# Designing a minibinder for THAP domain containing 4

The target was THAP domain containing 4 from *Callorhinchus milii*.

Target sequence: MASEPAQTCVHIHPAIEPLWWMLGTWISESPGEGSFPSIRPFTYLEKVQITYVGQPMLNFSFNAFDPDTKKPMHRESGFIRIKPGTNKVAFISAQNTGVVEIEEGEVKDRELTLASQSVNRMSFAKEPHVQQITRTFRLTAEGKLEQTVFMATDQQPLTQHLHITYTRSP

Starting minibinder: GIKVRIYLEANDVFIFIDYTTDDGETIYVLVMVTNLEEGKKVTVKIELDGDDLTITVGLDKDYKVTYGDGNVKVSVEYN

The two are predicted to dock like this:
Amino acid sequence: MASEPAQTCVHIHPAIEPLWWMLGTWISESPGEGSFPSIRPFTYLEKVQITYVGQPMLNFSFNAFDPDTKKPMHRESGFIRIKPGTNKVAFISAQNTGVVEIEEGEVKDRELTLASQSVNRMSFAKEPHVQQITRTFRLTAEGKLEQTVFMATDQQPLTQHLHITYTRSP
Amino acid sequence: GIKVRIYLEANDVFIFIDYTTDDGETIYVLVMVTNLEEGKKVTVKIELDGDDLTITVGLDKDYKVTYGDGNVKVSVEYN
């Protein structure tokens, strides 16, 4: 039925409409930048998949890797859930670091702003421990997805940690 | 009836269609057209014949998307 470049989803949940701009496969345009006071600055490449799953939510996966060695780095997956009839969004994430966390916020136009409501971790998670996360997703006028992440630990106040821009993959 | 919302950004088009049947059921459809080449035109036709809804999306050539047992077409022009 649908062919490249068109795709069709029937029986969608109407609540996902405000998140339309996040759907797709996203590939980093250039390496993202990571920094934090306690670690060396680094760069990373990342593939993001954000898909519709038949409910008032989207599924996401983030798969980062080293630009030079291509070794796997950070991985994160979960759901971006929206309260039907509202712009209220929850970002529900499990990270390969052993952190599980829920962020909440609002979508407005082509921007999703989120702040952690709870952050938990496996018992042997590496210190320092993440205490707060905030992040922003936005779609630029050029159709690029930007993500900026701020992080606080038990040793550092909320500080910008990650910034990356993606292009939508065919 | 039929309600349509079209979102355009850079080289991507997202089309949300609400089709409410005579029985009062509403069917929600999303059509995504991504990674369009600059300067390409996209046409969208939504046709309803009885209970048959057909959505046709053209990128230099018509692409047909059919829902249910039928056809609905709507033409849309882009700048």

Every structure, and every verdict on whether binding rose, fell or held, was computed rather than measured.

## L30V+M32H

We began with L30V+M32H, which ranked about level with the start. In the binder's third strand, Val30 kept leucine's contact with target Ile12 and added Tyr52, while His32 lost methionine's contact with target Leu23. Both still formed backbone hydrogen bonds to the target, with shifted partners. Such bonds need no particular side chain, which may explain the tolerance. The start remained the current lead.

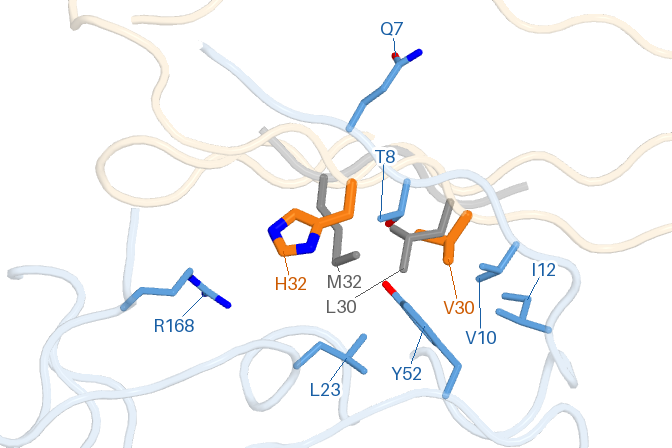
L30V+M32H, with old side chains in gray, new ones in orange, and target residues including Ile12, Leu23 and Tyr52 in blue. Only one of the repeated predictions is pictured each time, with dashes for its possible hydrogen bonds; the text goes by what most predictions agree on, which may be fewer bonds.

## A10P

The loop replacement A10P ranked better and became the current lead. Like alanine, the proline rested against target Glu142. Elsewhere, binder Glu9 gained contact with target Trp20, binder Val31 met target Cys9, and the third strand's backbone bonds rearranged. Proline restricts the backbone, so it may have steadied a useful loop shape.

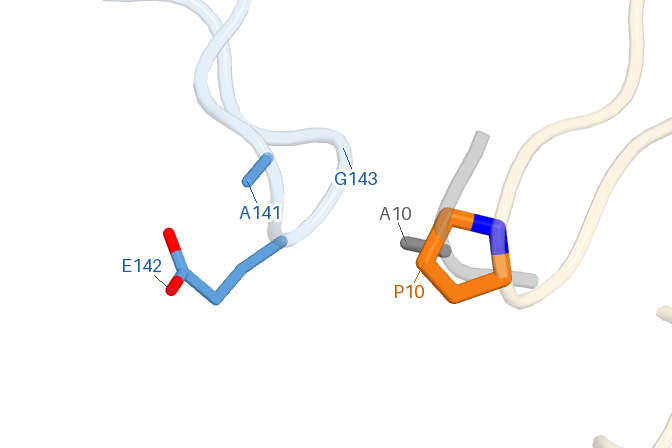
A10P beside target Ala141, Glu142 and Gly143.

## F16V

F16V ranked far worse. In the binder's second strand, Phe16 had lain against target Ile12, Glu17 and Trp20. With valine, the binder could not be placed reliably, so there were no new contacts to read. A small branched side chain probably could not fill the space the ring had occupied.

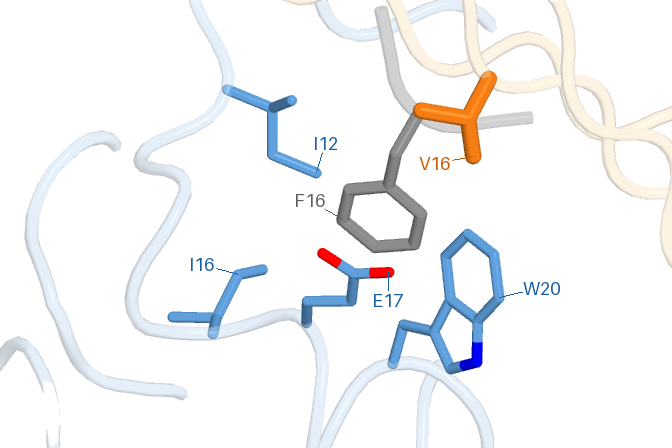
F16V with target Ile12, Ile16, Glu17 and Trp20.

## Y7I

With Y7I, in the first strand, the design ranked worse. The binder's tyrosine had touched target Trp20 and Glu17 and hydrogen-bonded to the latter. Isoleucine reached only Trp20. It has neither a ring nor a hydroxyl, and losing the hold on Glu17 was the likely cost.

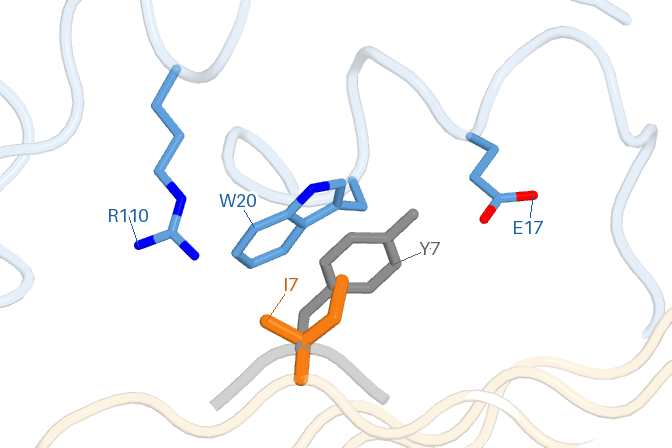
Y7I with target Glu17, Trp20 and Arg110.

## Y67E+V72L

Y67E+V72L left the ranking essentially unchanged and was not kept. In the binder's sixth strand, Tyr67 had only grazed target His11, and its glutamate successor touched target Cys9. Binder Val72, in a loop, had brushed that cysteine, whereas leucine found no lasting partner. Both positions seemed peripheral.

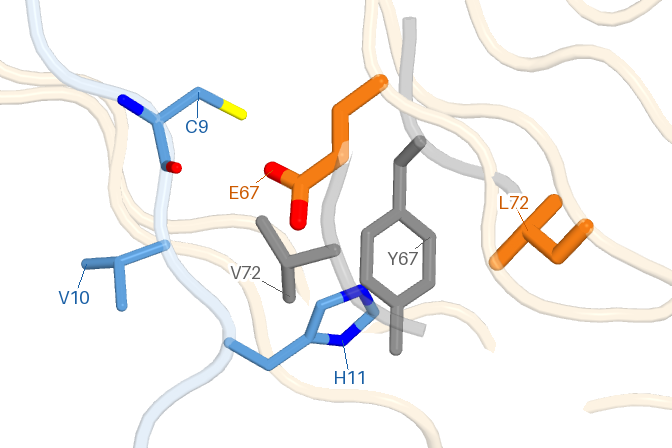
Y67E+V72L near target Cys9, Val10 and His11.

## L30D+K61Y

The pair L30D+K61Y ranked far worse, with no trustworthy model of the complex. Binder Leu30 had leaned on target Ile12, and binder Lys61, in a loop, had formed a salt bridge with target Glu4. Putting a charge against a hydrophobic surface could have hurt, as could removing the bridge; this trial did not separate the two.

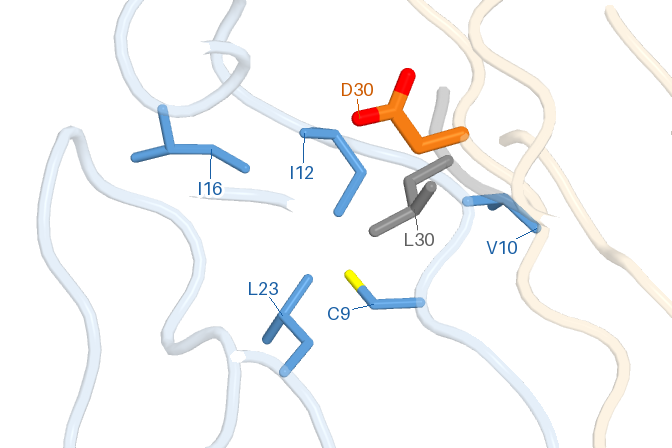
L30D among target Val10, Ile12, Ile16 and Leu23.

## L8K+N71E

L8K+N71E ranked better, and both replacements joined A10P in the current lead. In the binder's first strand, Lys8 only skimmed target Arg110, as leucine had, and loop position 71 had no steady target contact before or after. Binder Phe14 gained target Leu23 and binder Tyr63 gained target Cys9, while binder Leu59 left target Pro5. Contacts at the replaced positions did not explain the improvement.

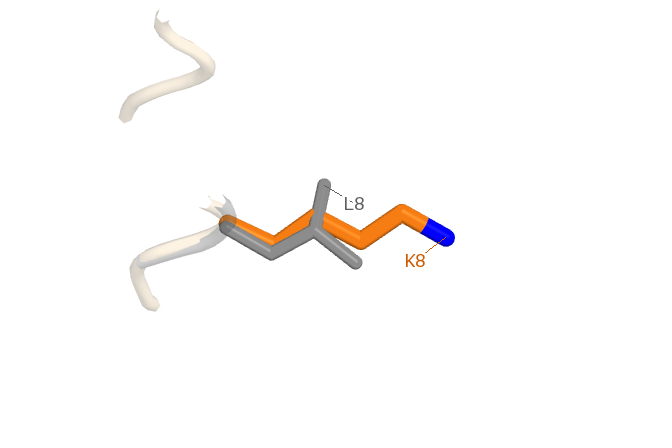
L8K, with no target residue near enough to draw.

## Y7W+V57N

Next came Y7W+V57N, which ranked far worse and left the binder's placement uncertain. Tryptophan is aromatic, but it is bulkier than tyrosine and lacks the hydroxyl suited to target Glu17. In the fifth strand, polar asparagine replaced a valine that had touched target Gln7. Either replacement could have been responsible.

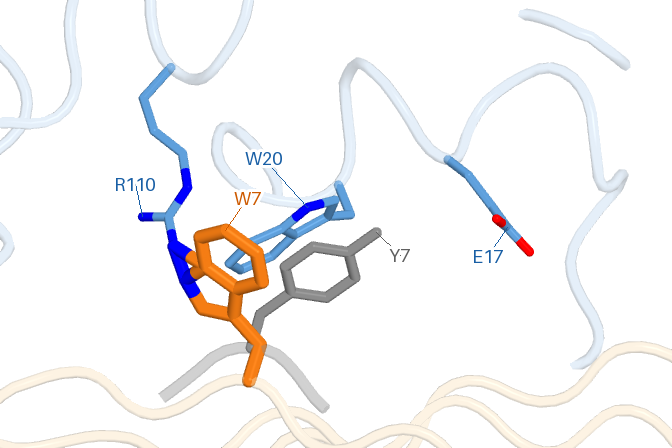
Y7W with target Glu17, Trp20 and Arg110.

## V29T+M32Q

The third-strand pair V29T+M32Q ranked worse. Binder position 29 stayed at the fringe of the interface. Gln32 kept the backbone bond to target Thr8 but lost target Leu23. Since His32 had lost that contact without an evident penalty, this was an incomplete explanation. Reduced packing elsewhere, against target Leu139, Arg168 and Pro170, may have contributed.

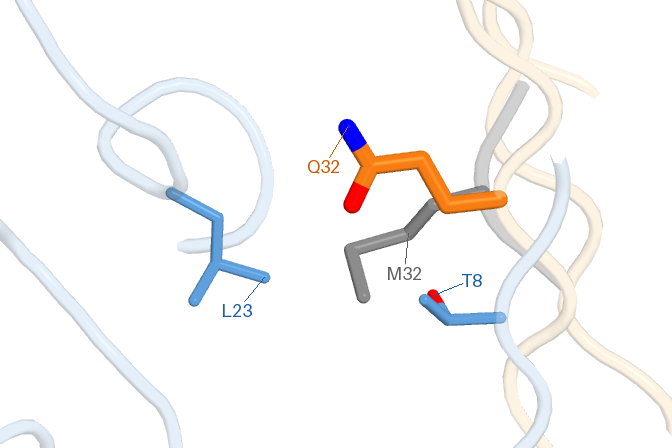
M32Q beside target Thr8 and Leu23.

## R5P+L30Y

With R5P+L30Y, the design ranked far worse, and no dependable complex emerged. Binder Arg5 had formed a salt bridge with target Glu17; proline removed that charge and may have distorted the first strand. Tyrosine at binder position 30 may also have been too bulky for leucine's place beside target Ile12.

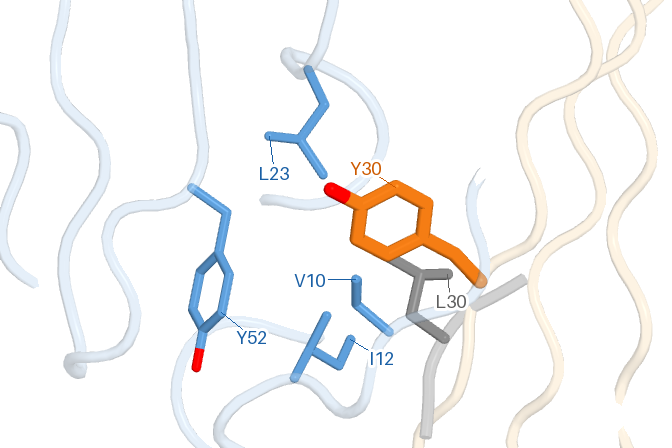
L30Y with target Val10, Ile12, Leu23 and Tyr52.

## F16I+Y63F

F16I+Y63F also ranked far worse, without a credible arrangement of the two chains. The binder gave up the ring facing target Ile12, Glu17 and Trp20, along with the hydroxyl of Tyr63, a loop residue that had hydrogen-bonded to target Gln7. The earlier F16V result made position 16 the likelier cause.

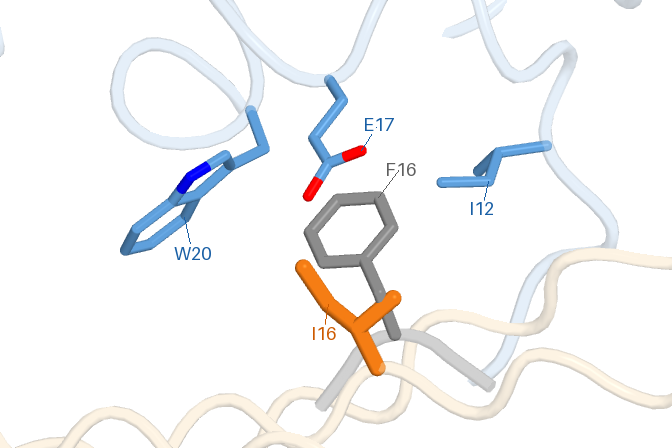
F16I with target Ile12, Glu17 and Trp20.

## Y7I+L30F

Together, Y7I+L30F ranked far worse. Binder Ile7 again lost target Glu17. Binder Phe30 reached target Trp20 and Leu23 as well as Ile12, but its backbone bond moved from target Val10 to Cys9. The binder shifted, and its Phe14 lost target Leu23. Y7I alone had cost less in an earlier lead, suggesting that the larger ring disturbed the fit despite its added contacts.

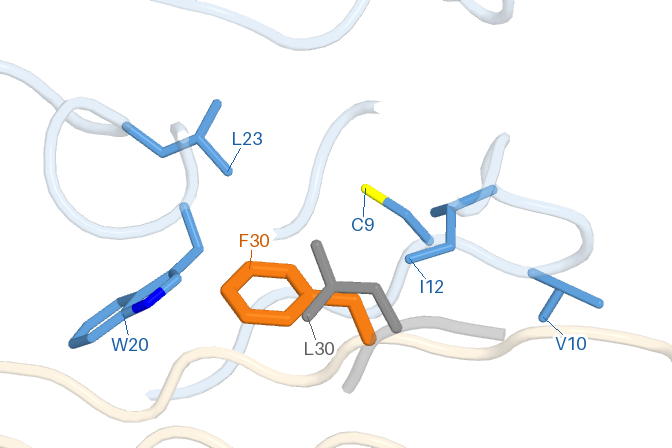
L30F among target Cys9, Val10, Ile12, Trp20 and Leu23.

## F16L+V33N

F16L+V33N ranked far worse, and the binder found no convincing position. Leucine remained hydrophobic but offered no flat ring to target Trp20. Binder Val33 had only brushed target Pro5, Ala6 and Gln7, though asparagine could have weakened the third strand. The result fitted a need for Phe16 without isolating it.

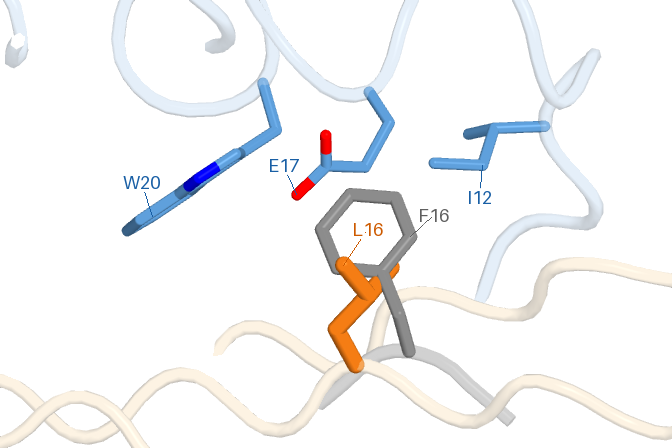
F16L beside target Ile12, Glu17 and Trp20.

## F14M+T34M

The design carrying F14M+T34M ranked far worse. In the binder's second strand, Phe14 had spanned target Trp20, Leu23 and Arg168; methionine retained only Trp20. In the third, Met34 kept the backbone bond to target Ala6 but lost threonine's contact with Arg168. Both replacements thus withdrew packing from the same arginine, a plausible reason for the drop.

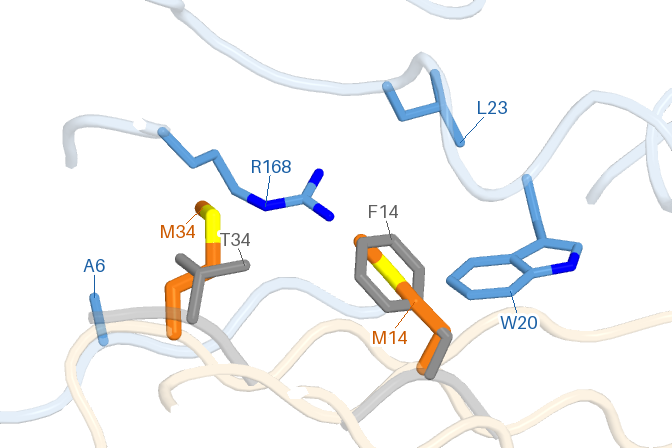
F14M+T34M with target Ala6, Trp20, Leu23 and Arg168.

## E9T+T21V

E9T+T21V ranked better and was carried into the current lead. In the binder's first strand, Thr9 kept target Trp20 but gave up glutamate's contact with Leu139 and its salt bridge to Arg110. The backbone of binder Lys8 now hydrogen-bonded to that arginine, and binder Pro10 gained target Gly143. Position 21, in the second strand, had no steady target contact either way. Threonine and valine both favor strands, so either might have helped through the binder's own shape.

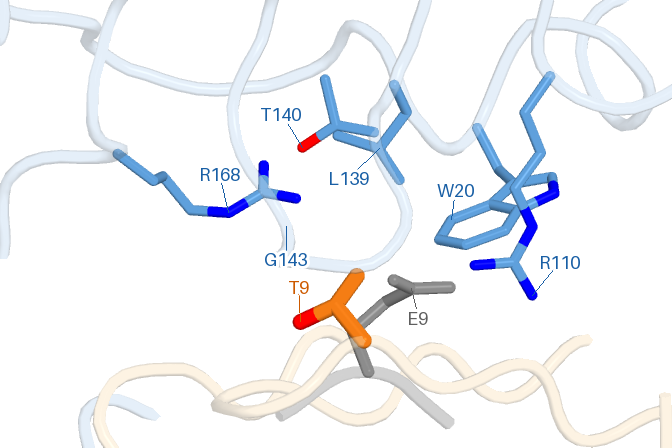
E9T with target Trp20, Arg110, Leu139 and Gly143.

## Y7I

Tried on this new lead, Y7I ranked worse. Isoleucine again kept target Trp20 and lost Glu17, and the bond between binder Lys8 and target Arg110 disappeared too. The preference for tyrosine had held in different backgrounds.

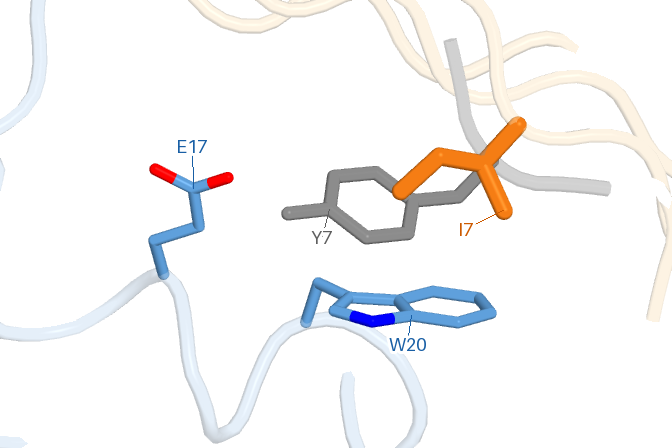
Y7I beside target Glu17 and Trp20.

## A10P+L8K+N71E+E9T+T21V

The best design combined these replacements. It ranked far better than the start, and its interface was predicted with confidence.

Final sequence: GIKVRIYKTPNDVFIFIDYTVDDGETIYVLVMVTNLEEGKKVTVKIELDGDDLTITVGLDKDYKVTYGDGEVKVSVEYN

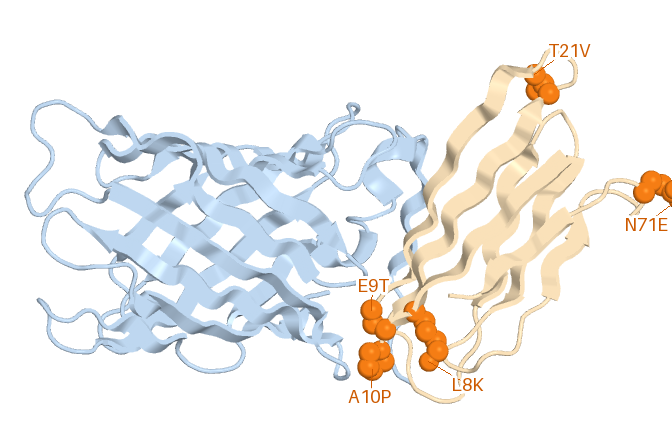
The whole final complex, with the target pale blue, the binder pale orange and side chains differing from the start as orange spheres.

So what did this target want? The predictions favored an aromatic group around target Trp20: phenylalanine at binder position 16, tyrosine at 7 with its hydrogen bond to target Glu17, and probably phenylalanine at 14, which was only replaced as part of a pair. Alongside it, the best design kept salt bridges from binder Arg5 to target Glu17 and from binder Asp12 to target Arg168.

They also favored a third strand whose backbone, at Tyr28, Leu30, Met32 and Thr34, paired with target Ile12, Val10, Thr8 and Ala6. A modest hydrophobic side chain, leucine or valine, suited binder position 30. Improvements came around this core, from proline at 10 and from the pairs L8K+N71E and E9T+T21V.

The predictions argued against aliphatic substitutes for binder Phe16 or Tyr7 and, less certainly because the evidence came from pairs, against aspartate or a ring at 30, tryptophan at 7, and proline at 5.